# Mutating a minibinder against a Bacteroides Rieske domain protein

The starting design was an 81-residue helical minibinder, aimed at a Rieske domain-containing protein from an unclassified Bacteroides.

Target sequence: MYKFFFFFLVIFFLPGCNDTFYSSIPNAPVNFICSLAQSPYVIITTTNQFFTVQKTSSGFSGINTAGQKISGNKYGFYFGYGGILVGNSAFNGYCAFDLACPYEYKEYNKKVSVELQTDGIGTAICPVCQTKYDLNNGGIPKEGDSKERLKPYKVTLFMENGVENIAVSN

Starting binder: SQYWLNYIATMNREEAIKFLRVNIIKQERYIKMLKDFLAEKKRSGDKSAKTREQVRRAKTALRDVKEDHEVFKMILAALEA

Structure prediction before any mutation:
Amino acid sequence: MYKFFFFFLVIFFLPGCNDTFYSSIPNAPVNFICSLAQSPYVIITTTNQFFTVQKTSSGFSGINTAGQKISGNKYGFYFGYGGILVGNSAFNGYCAFDLACPYEYKEYNKKVSVELQTDGIGTAICPVCQTKYDLNNGGIPKEGDSKERLKPYKVTLFMENGVENIAVSN
Amino acid sequence: SQYWLNYIATMNREEAIKFLRVNIIKQERYIKMLKDFLAEKKRSGDKSAKTREQVRRAKTALRDVKEDHEVFKMILAALEA
């Protein structure tokens, strides 16, 4: 009776995992670094500002929330599954997400990149399912069919040559 | 703010006016979003460490965007004079 009760309690108090974020988006390497003193990246030192970067044949390209284009030819970066969205959230500080819409991937096995909006409140929209993702609040869906947030990535700030830099990784 | 001032300085008068008008509207939307968030957290009574940090960040963001908003309105008024 006593040993049987103890064994039962041990089973109930052995959680398999700590809080981990589930994402249906496939794992792919992420490693991107940029200077927060350099245009057009410097915009994200202000809250509610974001940029995207995606792999191209010769490097990477993207856009920020002011409409400024991003391009580069440095090799050795990895952009996850659908590309990277990086920014300064109003509520959670610096943040990063995969660009892939989890609804389109999960339901239709489609790789669809969400698009930064010019609405002034940190929205990204899937152009196919029209889900609106709240970039200031962890990439959670705020309108539309998705029940899953954007896949998050780790962001690290570091100083190099007196200049603040941001690294995005998994 | 120095970033935006430098960016505006690259524009002619007509471009700058259009840019400022659009971005003043975006700032007003952002201010509303921040105020709504703060009011919701006050009503909820949530005292968790996570929520307290989010509230602190939102108050800082609200102060900063209000400051930028006033600067943009001043520049716009000067350009339209």
């Amino acid at each position: 009776m006593y040993k049987f009760f103890f064994f039962f309690l041990v089973i109930f108090f052995l959680p398999g995992c700590n809080d981990t974020f589930y994402s249906s988006i496939p794992n792919a390497p992420v490693n991107f670094i940029c200077s927060l003193a350099q245009s057009p990246y410097v915009i994200i030192t202000t809250t509610n500002q974001f940029f995207t970067v995606q792999k191209t044949s010769s490097g990477f390209s993207g856009i920020n929330t002011a409409g400024q284009k991003i391009s580069g030819n440095k090799y050795g970066f990895y952009f996850g599954y659908g590309g990277i969205l990086v920014g300064n959230s109003a509520f959670n500080g610096y943040c990063a997400f995969d660009l892939a819409c989890p609804y389109e991937y999960k339901e239709y096995n489609k790789k669809v990149s969400v698009e930064l909006q010019t609405d002034g409140i940190g929205t990204a929209i899937c152009p196919v399912c029209q889900t609106k993702y709240d970039l200031n609040n962890g990439g959670i869906p705020k309108e539309g069919d998705s029940k899953e947030r954007l896949k998050p990535y780790k962001v690290t700030l570091f100083m190099e040559n007196g200049v603040e830099n941001i690294a995005v990784s998994n | 703010s120095q970033y935006w001032l430098n960016y505006i300085a690259t524009m002619n008068r007509e471009e700058a006016i259009k840019f400022l008008r659009v971005n003043i509207i975006k700032q007003e939307r952002y201010i509303k979003m921040l105020k709504d968030f703060l009011a919701e957290k006050k009503r909820s009574g949530d005292k968790s460490a996570k929520t307290r940090e989010q509230v602190r960040r939102a108050k800082t963001a609200l102060r900063d965007v209000k400051e930028d908003h006033e600067v943009f309105k001043m520049i716009l008024a000067a350009l339209e004079a």

Binder helix 1 laid Y3, W4 and Y7 against the target's V42, I43, A66 and Q68. Helix 2 ran from the target's T118–I121 loop past T47 to F91, while helix 3 met T47, F91 and N92. All structures and binding effects here are model predictions, and experiments might show otherwise.

Mutations are in the binder. Each mutant was built on and compared with the baseline, the best design up to that point.

## 1. Y30→R/Q54→Y

Y30 in helix 2 hydrogen-bonded to target T47 and touched N48 and A90; Q54 in helix 3 touched F91 and hydrogen-bonded to N92. The mutant lost heavily on predicted affinity. It had no reliable placement, and either the lost ring at 30 or the added bulk at 54 could have been responsible.

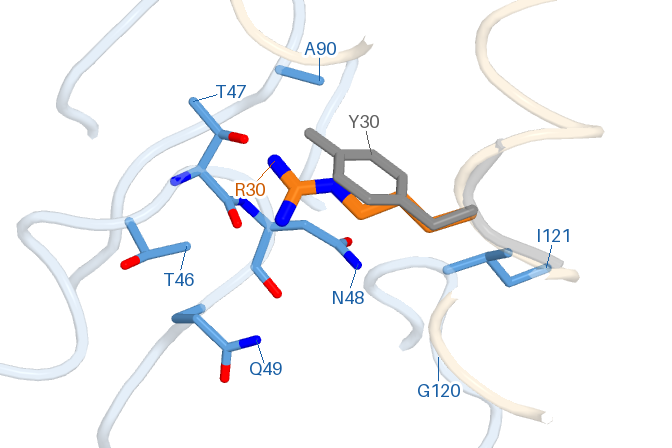
Y30→R overlaid on the baseline pose near target T47, N48 and A90, with the old side chain gray, the new one orange and target residues blue. Throughout, dashed lines are the polar contacts of just the one model drawn; the text counts only contacts that most of the models share.

## 2. M33→L/A58→W

M33 in helix 2 lay against target F91, I121 and N136, and A58 in helix 3 against F91. The pair yielded a much looser binder in the model. No dependable pose emerged. Tryptophan may have crowded F91, though leucine's part could not be separated.

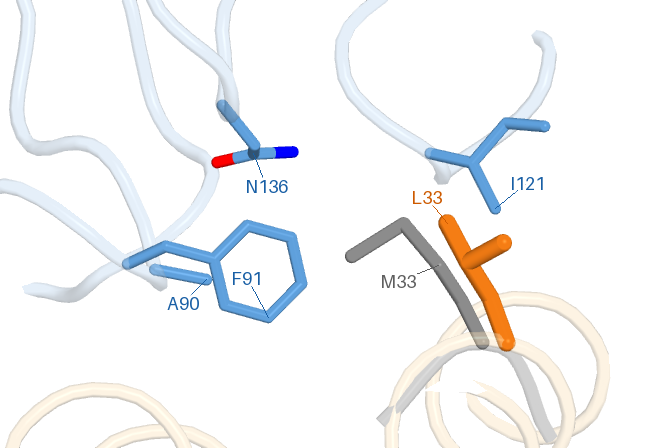
M33→L overlaid on the baseline pose near target F91, I121 and N136.

## 3. A58→Q

This time A58, beside target F91, changed alone. The mutant performed far worse than the baseline in the prediction. Its position was uncertain, suggesting that a long polar side chain fitted poorly against that ring.

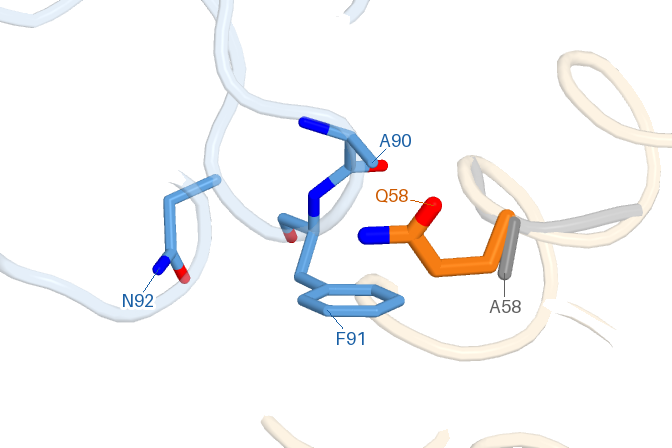
A58→Q overlaid on the baseline pose near target A90, F91 and N92.

## 4. A61→T

A61 in helix 3 rested on target T47. With threonine, the binder was predicted to bind less tightly. T61 only grazed T47, and binder R57 lost contact with N92. The branched side chain may have nudged the helix away.

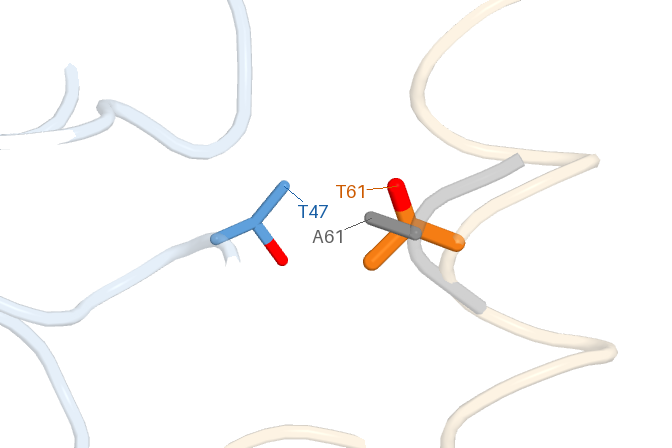
A61→T beside target T47.

## 5. Y30→H/R57→T

Y30 sat against target T47, N48 and A90, and R57 in helix 3 against N92. The mutations were predicted to leave a far poorer binder. No trustworthy complex formed. Both side chains had shrunk, so either could have left a gap.

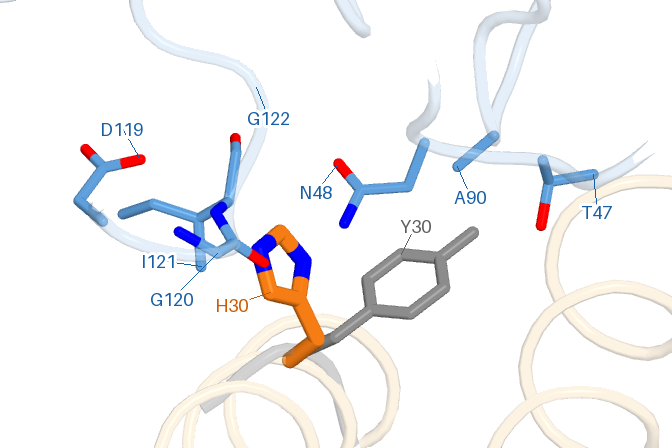
Y30→H overlaid on the baseline pose near target T47, N48 and A90.

## 6. M33→W/A58→V

M33 and A58 both bordered target F91, with M33 also reaching I121 and N136. Together the mutations tightened predicted binding, and this mutant became the baseline. W33 and V58 kept those partners, although binder L34 left F91 and Q54 lost its hydrogen bond to N92. Better nonpolar filling around F91 was plausible, but neither mutation could be credited from this mutant alone.

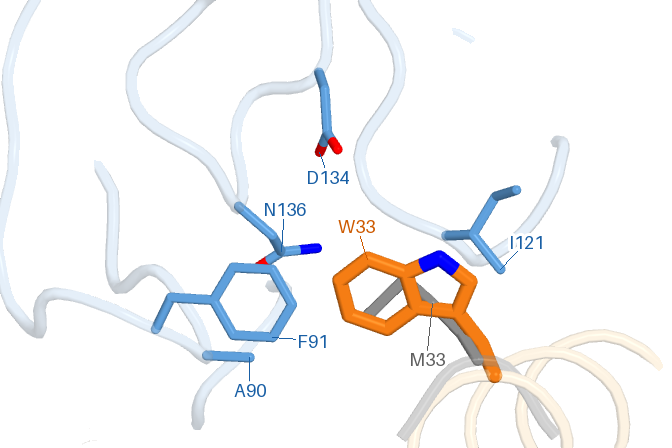
M33→W among target F91, I121 and N136.

## 7. R57→Q

R57 lay along target N92. Against the baseline, the glutamine mutant lost badly on computed affinity. It could not be placed with confidence. Arginine's reach or charge seemed to matter more than its modest contact implied.

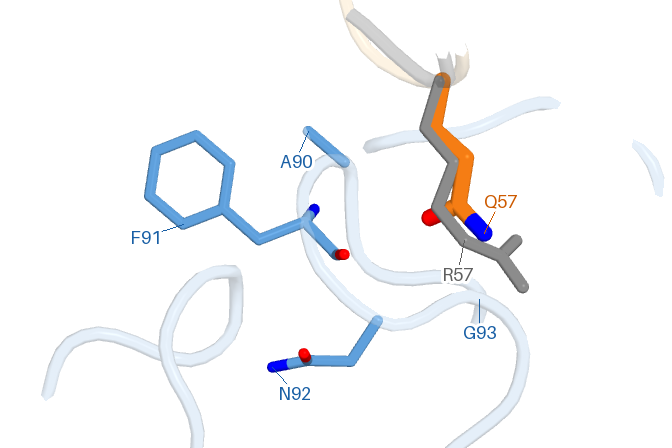
R57→Q overlaid on the baseline pose near target F91, N92 and G93.

## 8. K26→I

K26 in helix 2 leaned on target T118 and G120. Isoleucine yielded a looser binder in the model. I26 kept both contacts, but binder R29 lost its hydrogen bond to the D119 backbone. Flexible lysine probably accommodated this loop better than a branched hydrophobe.

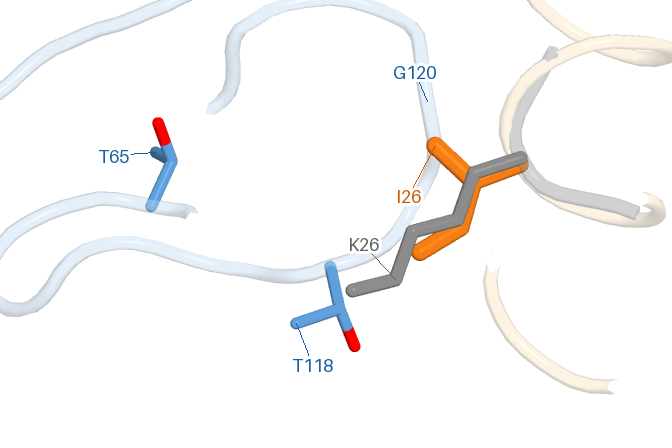
K26→I beside target T118 and G120.

## 9. Y30→F/F37→Y

In helix 2, Y30 hydrogen-bonded to target T47 and touched N48 and A90, while F37 met F91. The mutant was predicted to perform about on par with the baseline and was not kept. F30 touched T47, N48 and A90 without the hydrogen bond, and Y37 stayed on F91. The rings apparently mattered more than a hydroxyl, unless opposing effects cancelled.

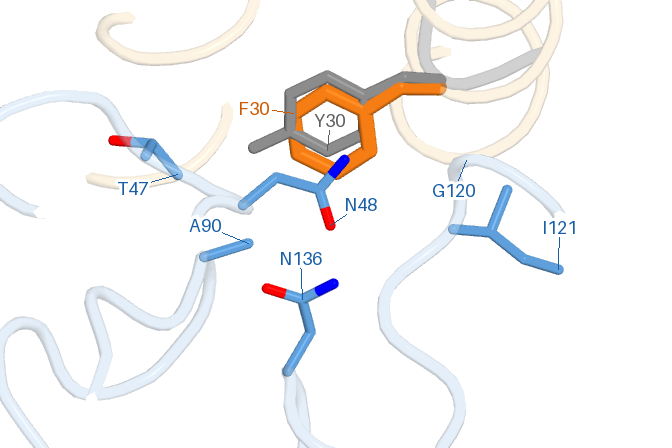
Y30→F beside target T47, N48 and A90.

## 10. Y3→T/R57→M

Y3 in helix 1 covered target V42 and I43 and hydrogen-bonded to Q68; R57 touched N92. With both replaced, the binder appeared in the model to bind far less tightly. Its pose was unresolved. Losing either the ring or the charge could have explained this.

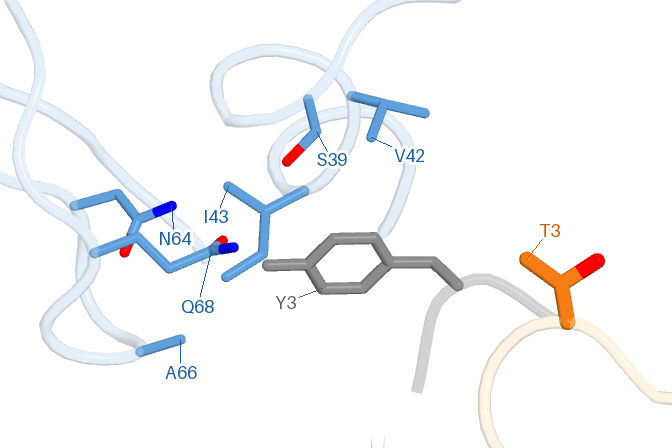
Y3→T overlaid on the baseline pose near target V42, I43 and Q68.

## 11. Y3→E/L34→Q

Y3 lay on target V42, I43 and Q68, whereas L34 in helix 2 only brushed A90. The pair was predicted to make a much poorer binder. No credible pose was found. Glutamate likely suited the nonpolar patch badly, and glutamine may have weakened the binder's own packing.

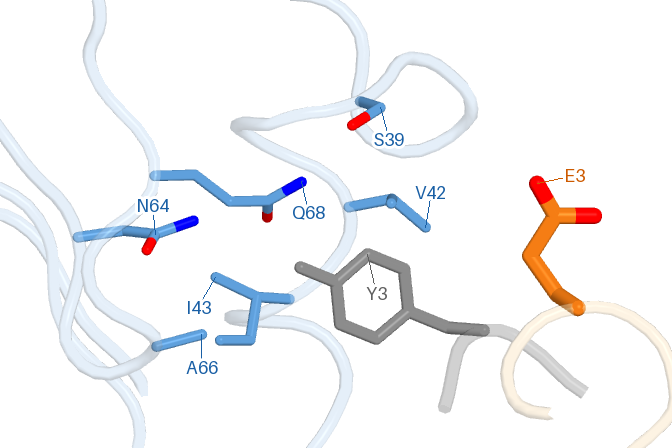
Y3→E overlaid on the baseline pose near target V42, I43 and Q68.

## 12. R57→H

R57, next to target N92, was replaced alone. The mutation sharply loosened predicted binding. The complex was ill defined, perhaps because histidine, like glutamine, is shorter and largely uncharged.

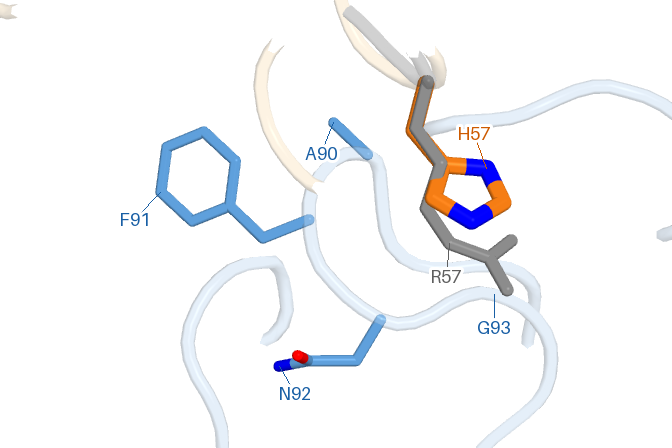
R57→H overlaid on the baseline pose near target F91, N92 and G93.

## 13. K26→S/R57→N

K26 touched target T118 and G120, and R57 touched N92. The mutant lost by a wide margin on predicted affinity. S26 merely skimmed its former partners, and N57 scarcely reached A90 and F91. Both were probably too short.

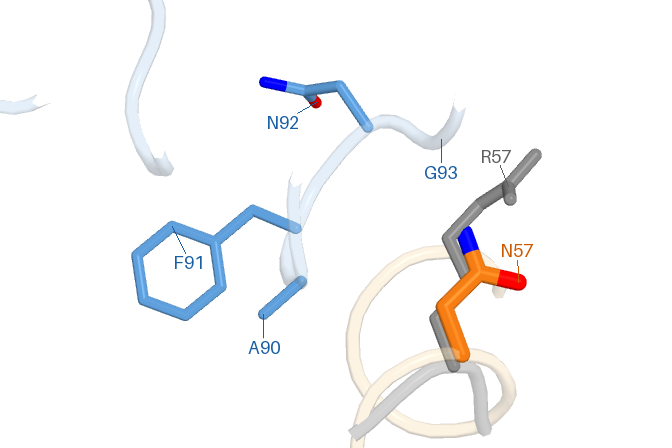
R57→N near target A90, F91 and N92.

## 14. W33→M

W33 sat against target F91, I121 and N136. Restoring methionine yielded a tighter predicted binder, which became the baseline. M33 touched I121 and N136; binder Q54 regained its hydrogen bond to N92, while W4 lost a contact with Q49. Slimmer methionine may have let helix 3 settle. Only A58→V now differed from the start, so valine accounted for the net gain.

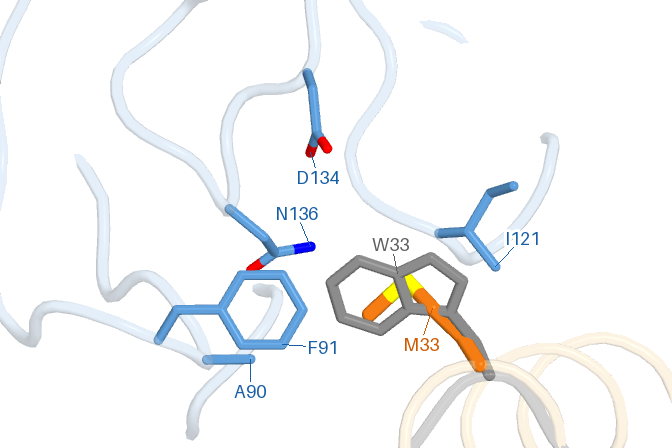
W33→M near target F91, I121 and N136.

## 15. W4→F

W4 in helix 1 contacted target I43 and A66. The mutant performed better in the prediction and became the baseline. F4 touched I43 and Q49, binder Y3 and Y7 both reached A66, and Y3 gained a hydrogen bond to N64. The smaller ring probably let the helix seat more closely.

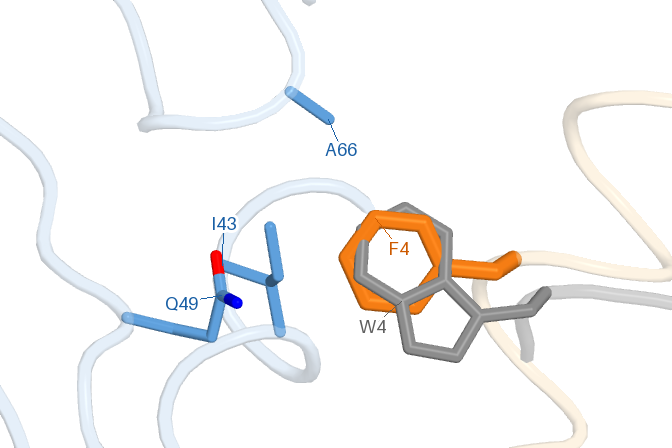
W4→F among target I43, Q49 and A66.

## 16. R29→K

R29 in helix 2 hydrogen-bonded to the target's D119 backbone. With lysine, the binder was expected to bind about as tightly, and the baseline stood. K29 made only glancing contact with D119 and I121, and binder M33 lost N136. The contacts did not explain the tie; retained charge may have sufficed.

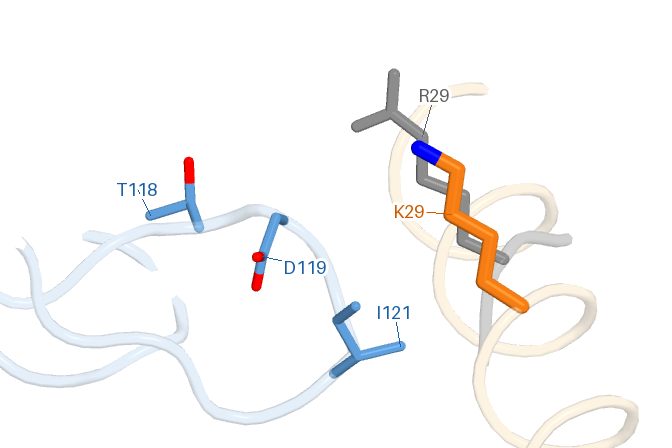
R29→K near target T118, D119 and I121.

## 17. Y3→W

Y3 covered target V42, I43 and A66 and hydrogen-bonded to N64 and Q68. Tryptophan was predicted to leave binding essentially unchanged and was not adopted. W3 covered the same patch but hydrogen-bonded to T46 instead; binder F4 lost I43 and Q49, and Y7 lost A66. The larger ring may have compensated for displacing its neighbors.

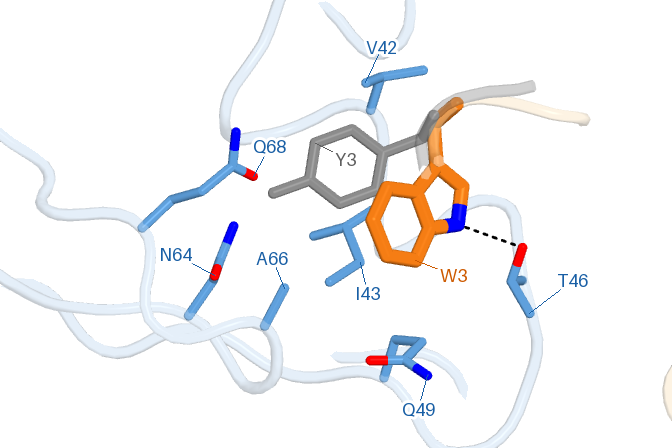
Y3→W near target V42, I43, T46 and A66.

## 18. Y3→T/F19→V

Y3 spanned target V42, I43, N64, A66 and Q68, and F19 in helix 2 touched A66. The mutations loosened predicted binding. Neither new residue held a lasting contact, and binder F4 and Y7 lost contacts too, although K26 gained a hydrogen bond to the T118 backbone. Removing both rings probably undermined the aromatic cluster.

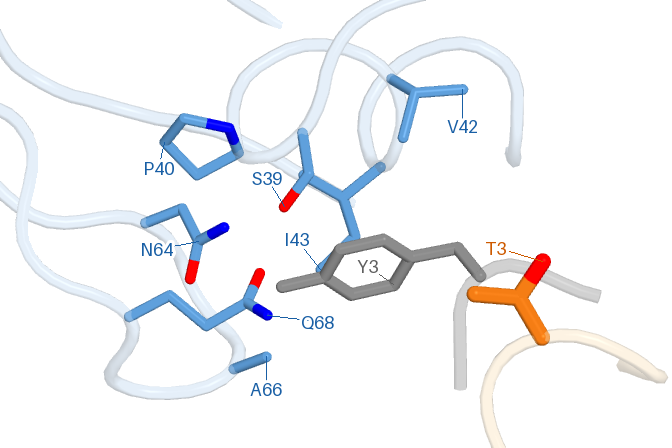
Y3→T near target V42, I43, N64, A66 and Q68.

## The final design

The best design was mutant 15, carrying W4→F/A58→V. It was predicted to bind far better than the start, with a confidently modelled interface.

Final binder: SQYFLNYIATMNREEAIKFLRVNIIKQERYIKMLKDFLAEKKRSGDKSAKTREQVRRVKTALRDVKEDHEVFKMILAALEA

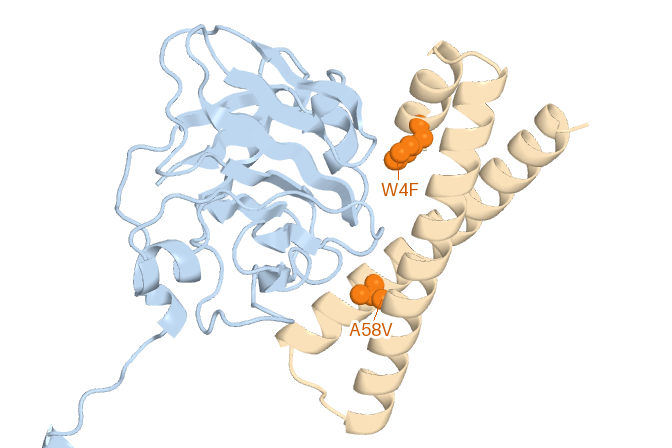
The final complex, with the target pale blue, the binder pale orange and side chains differing from the start as orange spheres.

The predictions favored an aromatic cluster over the target's I43 and A66: tyrosine or tryptophan at binder position 3, and phenylalanine over tryptophan at 4, alongside Y7 and F19. Around target F91, they favored compact, nonpolar valine at 58, methionine over tryptophan at 33, and an aromatic ring at 37. Target T47 was best served by tyrosine or phenylalanine at 30 and alanine at 61.

Long, positively charged side chains were favored along the target's loops: lysine at 26 and arginine or lysine at 29 near T118–G120, and above all arginine at 57 beside N92. Every mutant lacking R57 was predicted to be far worse, including the single changes to glutamine and histidine. The predictions also argued against glutamine at 58, threonine at 61 and isoleucine at 26. Tryptophan at 58 and nonaromatic residues at 3 looked unfavorable too, but were tested only alongside other mutations.